# Mutating a minibinder against a hemerythrin-like protein

The binder covered a largely helical surface of a hemerythrin-like domain-containing protein from Alphaproteobacteria, where methionines, prolines and other nonpolar residues lay beside a few acidic ones. The 79-residue minibinder met it mainly through its third helix. All structures and binding effects described here were predicted computationally, not measured in a laboratory.

Target sequence: MTHIENMTRVPALAGRYDFYGAVHKGLRRAQCNMLAAVGTADFADAQQTDALLDEFRRLLGLAAAHVVHEDATVHIALRSLSLPTDLIDEQHDDHRAAFLAFDALADRVENAEGPARLEAGRALYLAFAAYVADDFAHMHEEETVVMPLLWQHFTDAELLDMEMRIIGSMSPEENMAFTRIMVPAMAPAERRAMVGGMFRSMPRPVFDAVIGFAIRPVLAPAEFAALSNDIGLAA

Starting binder: MSDEIREKLRELADAIDDLYDNDDDDPDDDIDDIVDEMADAYEAIADDDDMSDDEARELLMEIISLFMKLMVIRRARRR

The predicted pose of the binder on its target:
């Protein structure tokens, strides 16, 4: 079997609960956008650089929180049944080391001037490009190997319990930040299901706040208009 | 008014946790009561002209997070 054939072989969902899919689409999209932004940044412009690094640090904060949530729930559940976690534990250790390296690189960019800042910016870009490649492969491992292993050993009710513990452990700010990266990364049908569910379940003023904080700011006007039409919001 | 709203939100968080822990066969009435109380908390925040914008935003985000947890419980119970 060729390398490409191995990469494209994907177990079916078969109606099972998938708690990786939406958040990993969000992280992939956010990291792609950040990689492009770091690649096009004018590091000679201090104000533009400071704004970029603020966004960069916020994204890394979400990535780090995601690692913590999986360690505290999914990896514990797997180990409780003596199921293998060595590879994903090692990948999470590599991610933690990368997060420390990025803190140092961001500091170098902030504190450098002239040619040194341009060089630090290039170093940040190349390091982030390598990290994004590694993280995409890691998330693929979770989606194609770990998730099917979880399906073999846990009911959907138990998997939903893991998600509930994750959501309950997050601050309101963290929950909203994940929503902001997940919504624009969803296919239209997924977005309709999530946001339509909120519309039907929440008191209207609360739903309008979610729209204002987490949904309208992250969708293009045409995307928001399509969503609004699909879920029956007044035009 | 802020202290009353914070206490109400803590009570609602506890009520949501109790729904999860007790695994009631018929939770819909309890869920509806919690939803109504969250809506009242939201209106209290919106009506409080003395509350700072930062504090109002914080409390509103907490209400939203509680709704997110409640929707997971509702989905889990309907399976």
């Amino acid at each position: 079997m060729t390398h490409i054939e191995n990469m494209t072989r994907v177990p079916a969902l078969a109606g099972r609960y998938d708690f990786y899919g939406a958040v990993h689409k969000g992280l992939r999209r956010a990291q792609c956008n950040m990689l492009a932004a770091v690649g096009t940044a004018d590091f000679a412009d201090a104000q533009q650089t400071d704004a970029l690094l603020d966004e960069f640090r916020r994204l890394l904060g979400l990535a780090a929180a995601h690692v913590v949530h999986e360690d505290a729930t999914v990896h514990i559940a797997l180990r409780s049944l003596s199921l293998p976690t060595d590879l994903i534990d090692e990948q999470h250790d590599d991610h933690r080391a990368a997060f420390l390296a990025f803190d140092a690189l961001a500091d170098r960019v902030e504190n450098a001037e002239g040619p040194a800042r341009l060089e630090a910016g290039r170093a940040l870009y190349l390091a982030f490009a390598a990290y994004v490649a590694d993280d995409f492969a890691h998330m693929h491992e979770e989606e194609t190997v770990v998730m099917p292993l979880l399906w073999q050993h846990f009911t959907d009710a138990e998997l939903l319990d893991m998600e509930m513990r994750i959501i309950g452990s997050m601050s309101p700010e963290e929950n909203m930040a994940f929503t902001r990266i997940m919504v624009p990364a969803m296919a239209p049908a997924e977005r309709r299901a999530m946001v339509g569910g909120m519309f039907r379940s929440m008191p209207r003023p609360v739903f309008d706040a979610v729209i204002g904080f987490a949904i309208r700011p992250v969708l293009a006007p045409a995307e928001f208009a399509a969503l609004s039409n699909d879920i029956g919001l007044a035009a | 008014m802020s202290d009353e709203i914070r206490e109400k939100l803590r009570e609602l968080a506890d009520a949501i946790d109790d729904l999860y822990d007790n695994d009631d066969d018929d939770p819909d009435d309890d869920i509806d009561d919690i939803v109504d109380e969250m809506a009242d908390a939201y209106e209290a925040i919106a009506d409080d002209d003395d509350m700072s914008d930062d504090e109002a935003r914080e409390l509103l985000m907490e209400i939203i997070s509680l709704f997110m947890k409640l929707m997971v419980i509702r989905r889990a119970r309907r399976r």

Each trial mutated the reference, meaning the best binder so far. Mutated residues always belong to the binder and lay in helix 3 unless noted.

## Trial 1

The mutations were Ile64 to Glu, Arg75 to Leu and, in the terminal loop, Arg79 to Val. Ile64 had rested against target Met176, Ala209, Val210 and Phe213, Arg75 had hydrogen-bonded to target Tyr17, and Arg79 had no stable partner. By the model, the variant was less likely to bind. It could not be placed reliably, plausibly because burying a carboxylate in that nonpolar patch is costly.

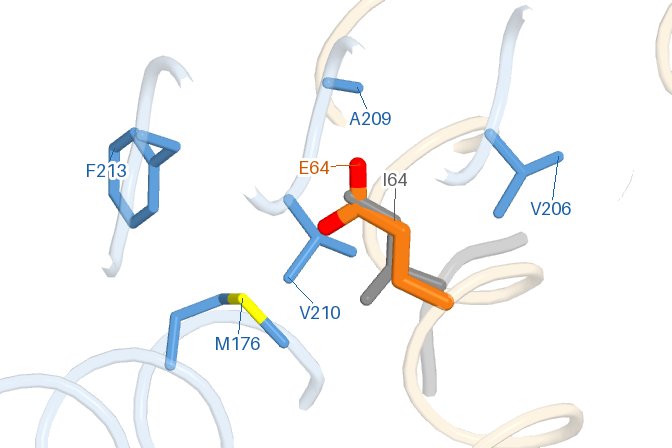
Ile64 to Glu near target Met176, Val210 and Phe213, with the old side chain gray, the new one orange and target residues blue. Throughout, dashed lines are the polar contacts of just the one model drawn; only those that persist from model to model count as bonds in the text.

## Trial 2

Arg74 to Leu, Arg75 to Asp and Arg79 to Gln replaced three arginines, of which Arg74 had grazed target Ser201 and Arg75 had bonded to target Tyr17. The modelled likelihood of binding hardly changed. None of the replacements held a steady contact, suggesting these arginines were dispensable, although binder Met68 and Lys69 gained packing that may have compensated.

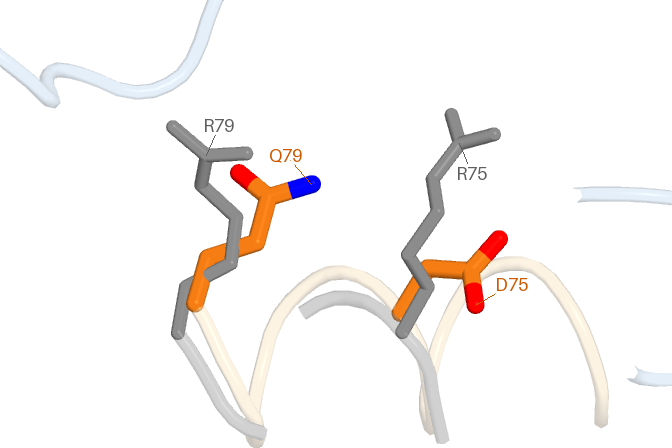
Arg75 to Asp and Arg79 to Gln, with the old binder overlaid on the new pose and no target residue near enough to draw.

## Trial 3

This trial combined Tyr20 to Arg (helix 1), Ala39 to Gly (helix 2) and Glu62 to Ser. Tyr20 had hydrogen-bonded to target Asp161 and touched Met164, while Ala39 and Glu62 had met target Pro203 and Pro172, respectively. The model rated binding about equally likely. Arg20 kept only the Met164 contact, and the two smaller residues just brushed their prolines, so the lost interactions appeared minor.

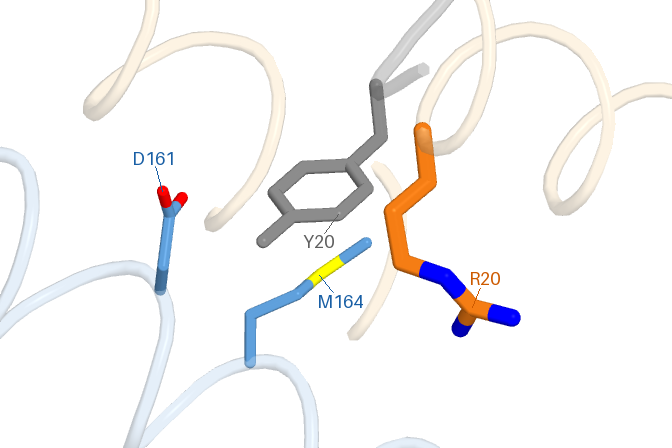
Tyr20 to Arg beside target Asp161 and Met164.

## Trial 4

Tyr20 to Lys accompanied Phe67 to Val and Lys69 to Gln. Phe67 had covered target Met202, Pro203 and Val206, and Lys69, like Tyr20, had touched target Met164. Binding became less likely in the model, which found no dependable placement. A short, branched valine may have left the nonpolar surface uncovered, but its effect was not isolated.

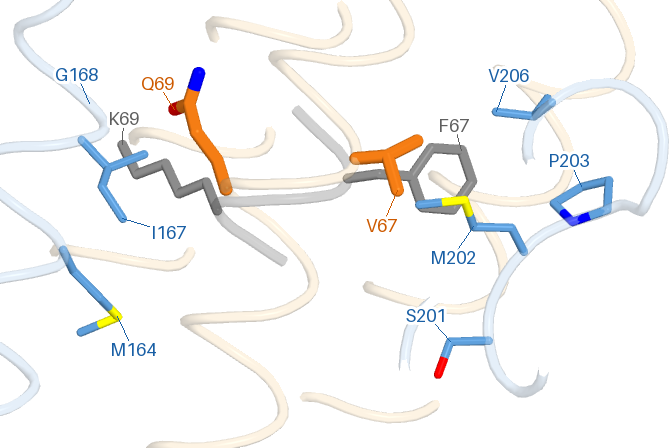
Phe67 to Val and Lys69 to Gln, with target Met164, Met202, Pro203 and Val206.

## Trial 5

Glu58 to Leu and Arg79 to Gln altered residues without steady contacts, while Phe67 to Glu replaced the ring against target Met202, Pro203 and Val206. This design was predicted to be less likely to bind, and its position on the target was uncertain. Gln79 had been tolerated in trial 2, and a charge facing nonpolar residues made Glu67 the likeliest cause.

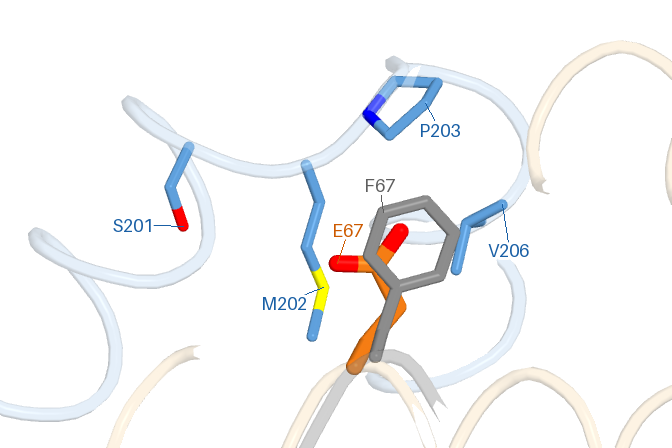
Phe67 to Glu near target Met202, Pro203 and Val206.

## Trial 6

Ser65 to Arg changed a residue that had touched target Pro172 and hydrogen-bonded to Asn175. By the model, the mutant was far more likely to bind, and it became the reference. Arg65 lay against target Asn175 and hydrogen-bonded to the backbone of Ile167 and Gly168. Its length probably let it reach carbonyl oxygens, which are good partners for a guanidinium group. Binder Met68 and Lys69 also gained contacts with target Met198 and Ile167, respectively.

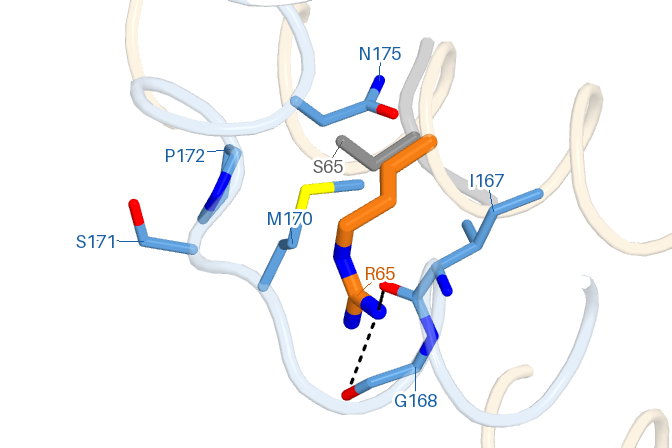
Ser65 to Arg among target Ile167, Gly168, Pro172 and Asn175.

## Trial 7

Glu62 to Gln, Ile64 to Val and Arg65 to Ser altered the contact with target Pro172, the nonpolar patch and the new backbone bonds, respectively. The computed likelihood of binding fell sharply. Gln62 still met target Pro172, but Val64 no longer reached Phe213, and Ser65 returned to its original contacts. Undoing trial 6 could explain much of the loss.

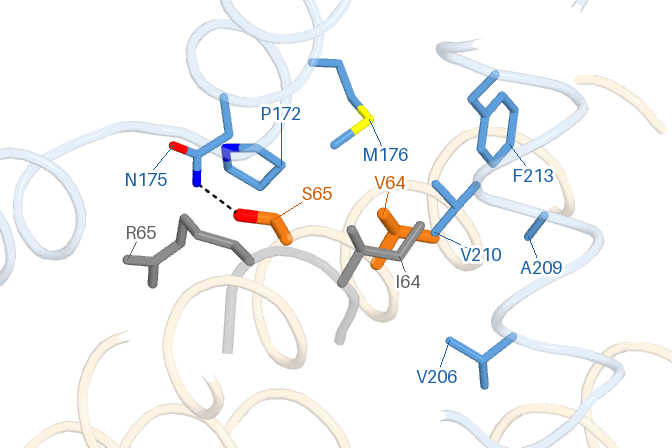
Ile64 to Val and Arg65 to Ser, with target Pro172, Asn175, Met176 and Phe213.

## Trial 8

Tyr20 to Gly, Glu62 to Trp and Arg65 to Ala replaced the partners of target Asp161, Pro172 and the Ile167–Gly168 backbone, respectively. The model judged binding far less likely and gave no trustworthy arrangement. Alanine cannot make the arginine's hydrogen bonds, though the bulky tryptophan or helix-weakening glycine may also have contributed.

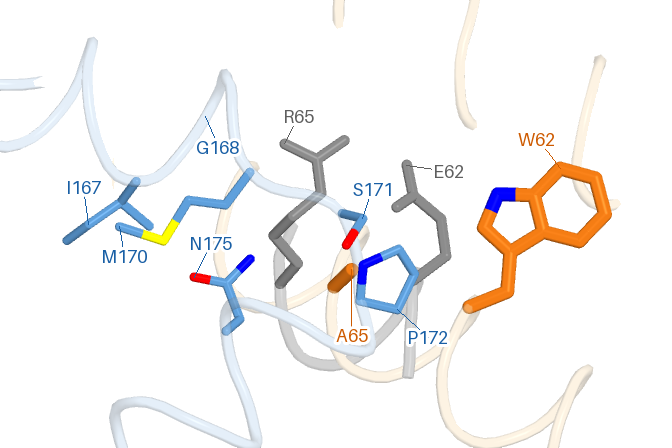
Arg65 to Ala and Glu62 to Trp near target Ile167, Gly168 and Pro172.

## Trial 9

Arg57 to Glu reversed the charge of a residue lying against target Phe213. Predicted binding was essentially unchanged. Glu57 kept that contact, which suggested it depended on the side chain's carbon stem more than its charge.

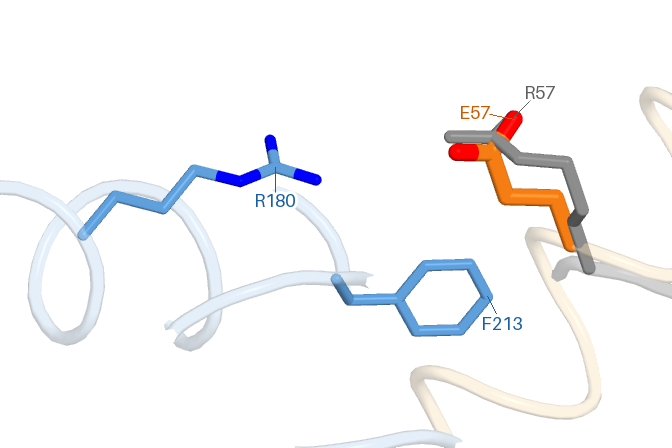
Arg57 to Glu beside target Arg180 and Phe213.

## Trial 10

The mutations were Glu62 to Asp, Lys69 to Glu and Ala76 to Ser. Glu62 had touched target Pro172, Lys69 had spanned target Met164, Ile167 and Gly168, and Ala76 had met target Leu160. The variant was much less likely to bind, by the model. Asp62 and Ser76 kept their partners, and Ser76 added target Ala157, but Glu69 retained only Met164. Lysine's reach and charge may have suited that site better.

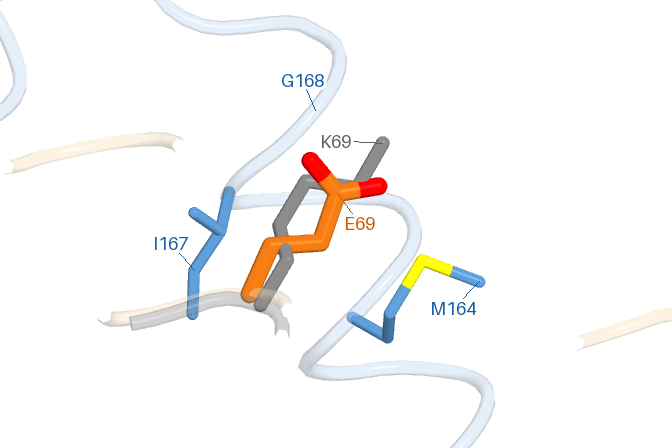
Lys69 to Glu near target Met164, Ile167 and Gly168.

## Trial 11

Glu58 to Lys reversed a negative charge that sat close to target Glu173. The model found binding about as likely as before. Lys58 only skimmed target Pro172 and Glu173, so the apparent repulsion had probably cost little.

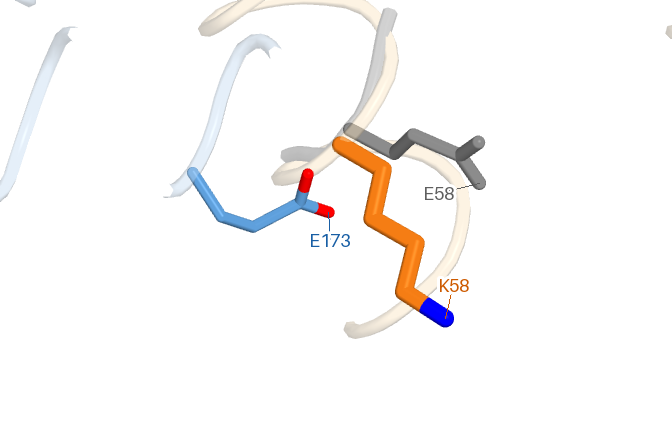
Glu58 to Lys beside target Glu173.

## Trial 12

Glu58 to Lys was combined with Arg65 to Gln and Ala76 to Glu, at the sites facing target Glu173, the Ile167–Gly168 backbone and Leu160, respectively. Binding was far less likely in the model. Gln65 still bonded to target backbone, at Ile167 and Met170, while Glu76 left Leu160 and merely grazed Ala157. Since Lys58 alone had been neutral, losing the arginine or adding an acid beside a leucine was probably responsible.

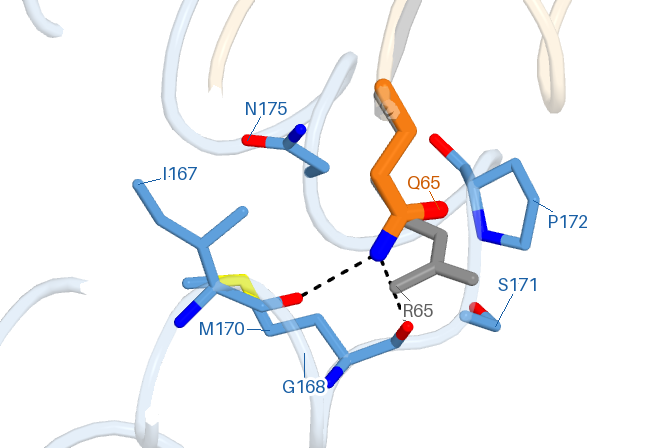
Arg65 to Gln among target Ile167, Gly168, Met170 and Pro172.

## Trial 13

Ile64 to Leu, Met71 to Leu and Ala76 to Pro were tried together. Ile64 had filled the target's Met176–Phe213 patch, Met71 had lain along target Gly197, Met198 and Ser201, and Ala76 had touched target Leu160. Modelled binding became much less likely, with no reliable placement. Proline may have disrupted the helix, or either leucine may have fitted poorly.

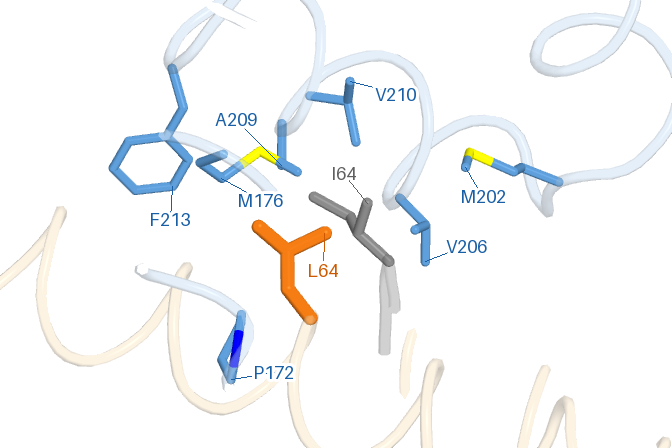
Ile64 to Leu near target Met176, Ala209, Val210 and Phe213.

## Trial 14

This trial joined Ala13 to Gly (helix 1), Leu60 to Gln and Ala76 to Met. Ala13 had no lasting contact, Leu60 had met target Ala209 and Phe213, and Ala76 had met target Leu160. The design was more likely to bind, by the model, and became the reference. Met76 reached target Leu160 and Asp161, while Gln60 kept only Phe213. Binder Tyr42 gained a contact with target Ala209 and a hydrogen bond to the Pro205 backbone. Either the longer methionine or this repacking could have helped.

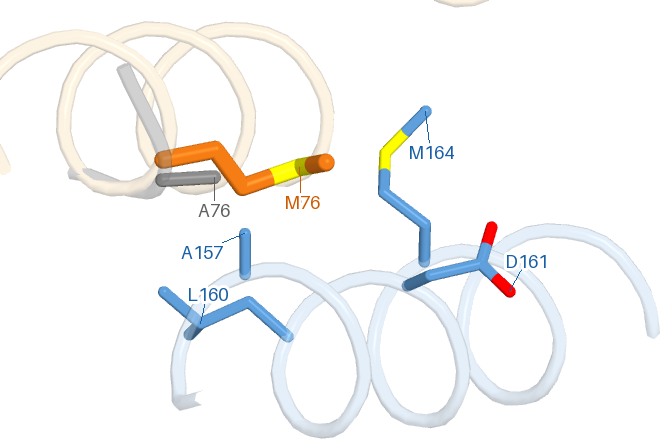
Ala76 to Met near target Ala157, Leu160, Asp161 and Met164.

## Trial 15

Met38 to Leu changed a helix 2 residue with no steady hold on the target. The predicted chance of binding stayed level. Leu38 likewise made no stable contact, consistent with a conservative change outside the interface.

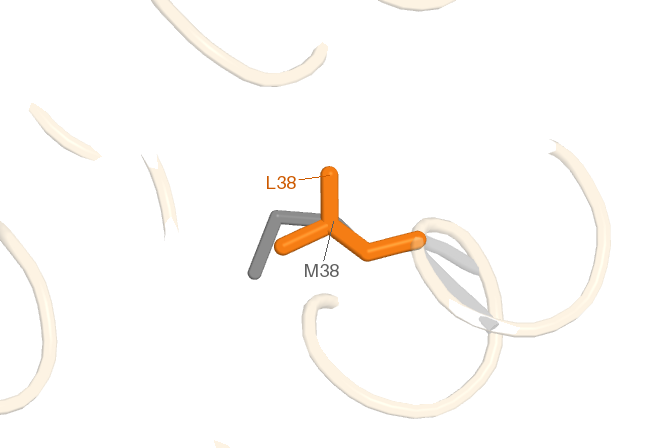
Met38 to Leu, with no target residue close enough to show.

## Trial 16

Met61 to Leu replaced a side chain touching target Pro172, Glu173, Met176 and Phe213. By the model, binding was neither more nor less likely. Leu61 kept the same partners, suggesting that either nonpolar residue sufficed. Binder Tyr42 lost its hydrogen bond without apparent cost.

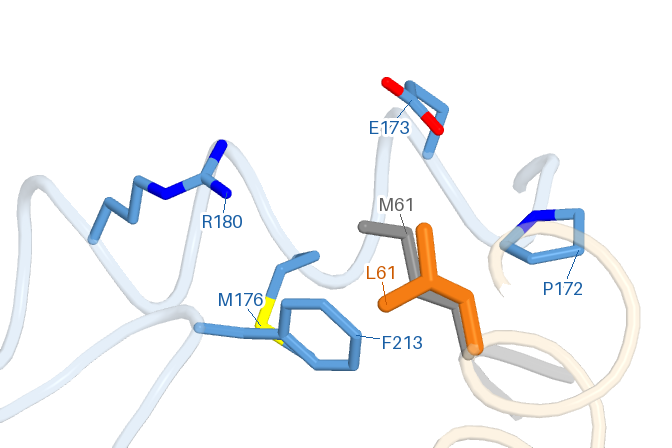
Met61 to Leu among target Pro172, Glu173, Met176 and Phe213.

## Trial 17

The mutations were Tyr20 to Glu, Phe67 to Met and Ile73 to Val. Tyr20 had bonded to target Asp161, Phe67 had covered target Met202, Pro203 and Val206, and Ile73 had touched target Met164. The model rated this variant more likely to bind, making it the reference. Met67 kept target Met202 and Pro203, and Glu20 and Val73 both touched Met164. The contacts did not explain the gain, since Glu20 traded a hydrogen bond for a like charge near target Asp161.

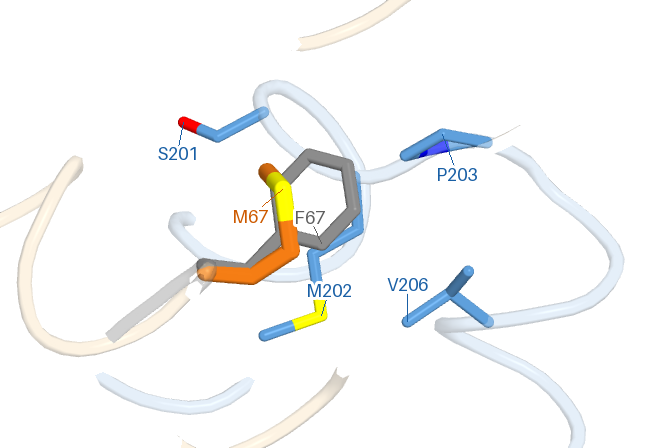
Phe67 to Met near target Met202, Pro203 and Val206.

## The resulting design and the target's preferences

The trial 17 design was the best overall. It had a confidently predicted interface and was far more likely to bind than the start, by the model. It carried binder Arg65 from trial 6, Gly13, Gln60 and Met76 from trial 14, and Glu20, Met67 and Val73 from trial 17.

Final binder: MSDEIREKLRELGDAIDDLEDNDDDDPDDDIDDIVDEMADAYEAIADDDDMSDDEARELQMEIIRLMMKLMVVRRMRRR

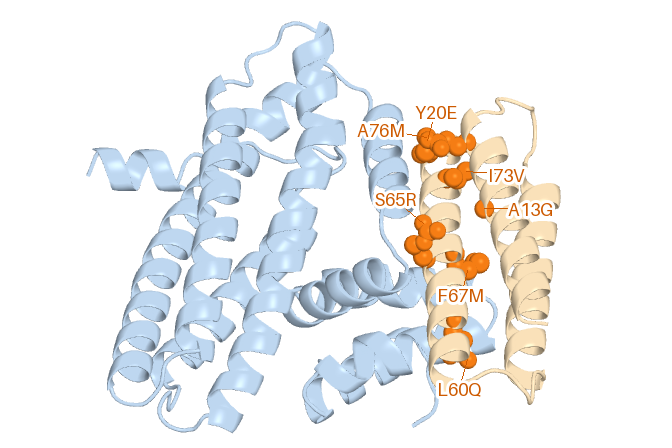
The final complex, with the target pale blue, the binder pale orange and side chains differing from the start as orange spheres.

The predictions most clearly favored arginine at binder position 65, reaching the target backbone around Ile167. They also favored a nonpolar face on helix 3: Ile64 against target Met176, Ala209, Val210 and Phe213, methionine or leucine at 61, and methionine or phenylalanine at 67 against target Met202 and Pro203. The best design also had Lys69 along target Met164 to Gly168, Met71 against target Met198, and Met76 against target Leu160, although their separate contributions were not tested. Binder positions 57 and 58 tolerated charge reversal.

The predictions disfavored designs with shorter residues at 65, acids at 64, 67, 69 or 76, valine at 64 or 67, or proline within helix 3. These changes all came in combinations, so they are cautions rather than individually established effects.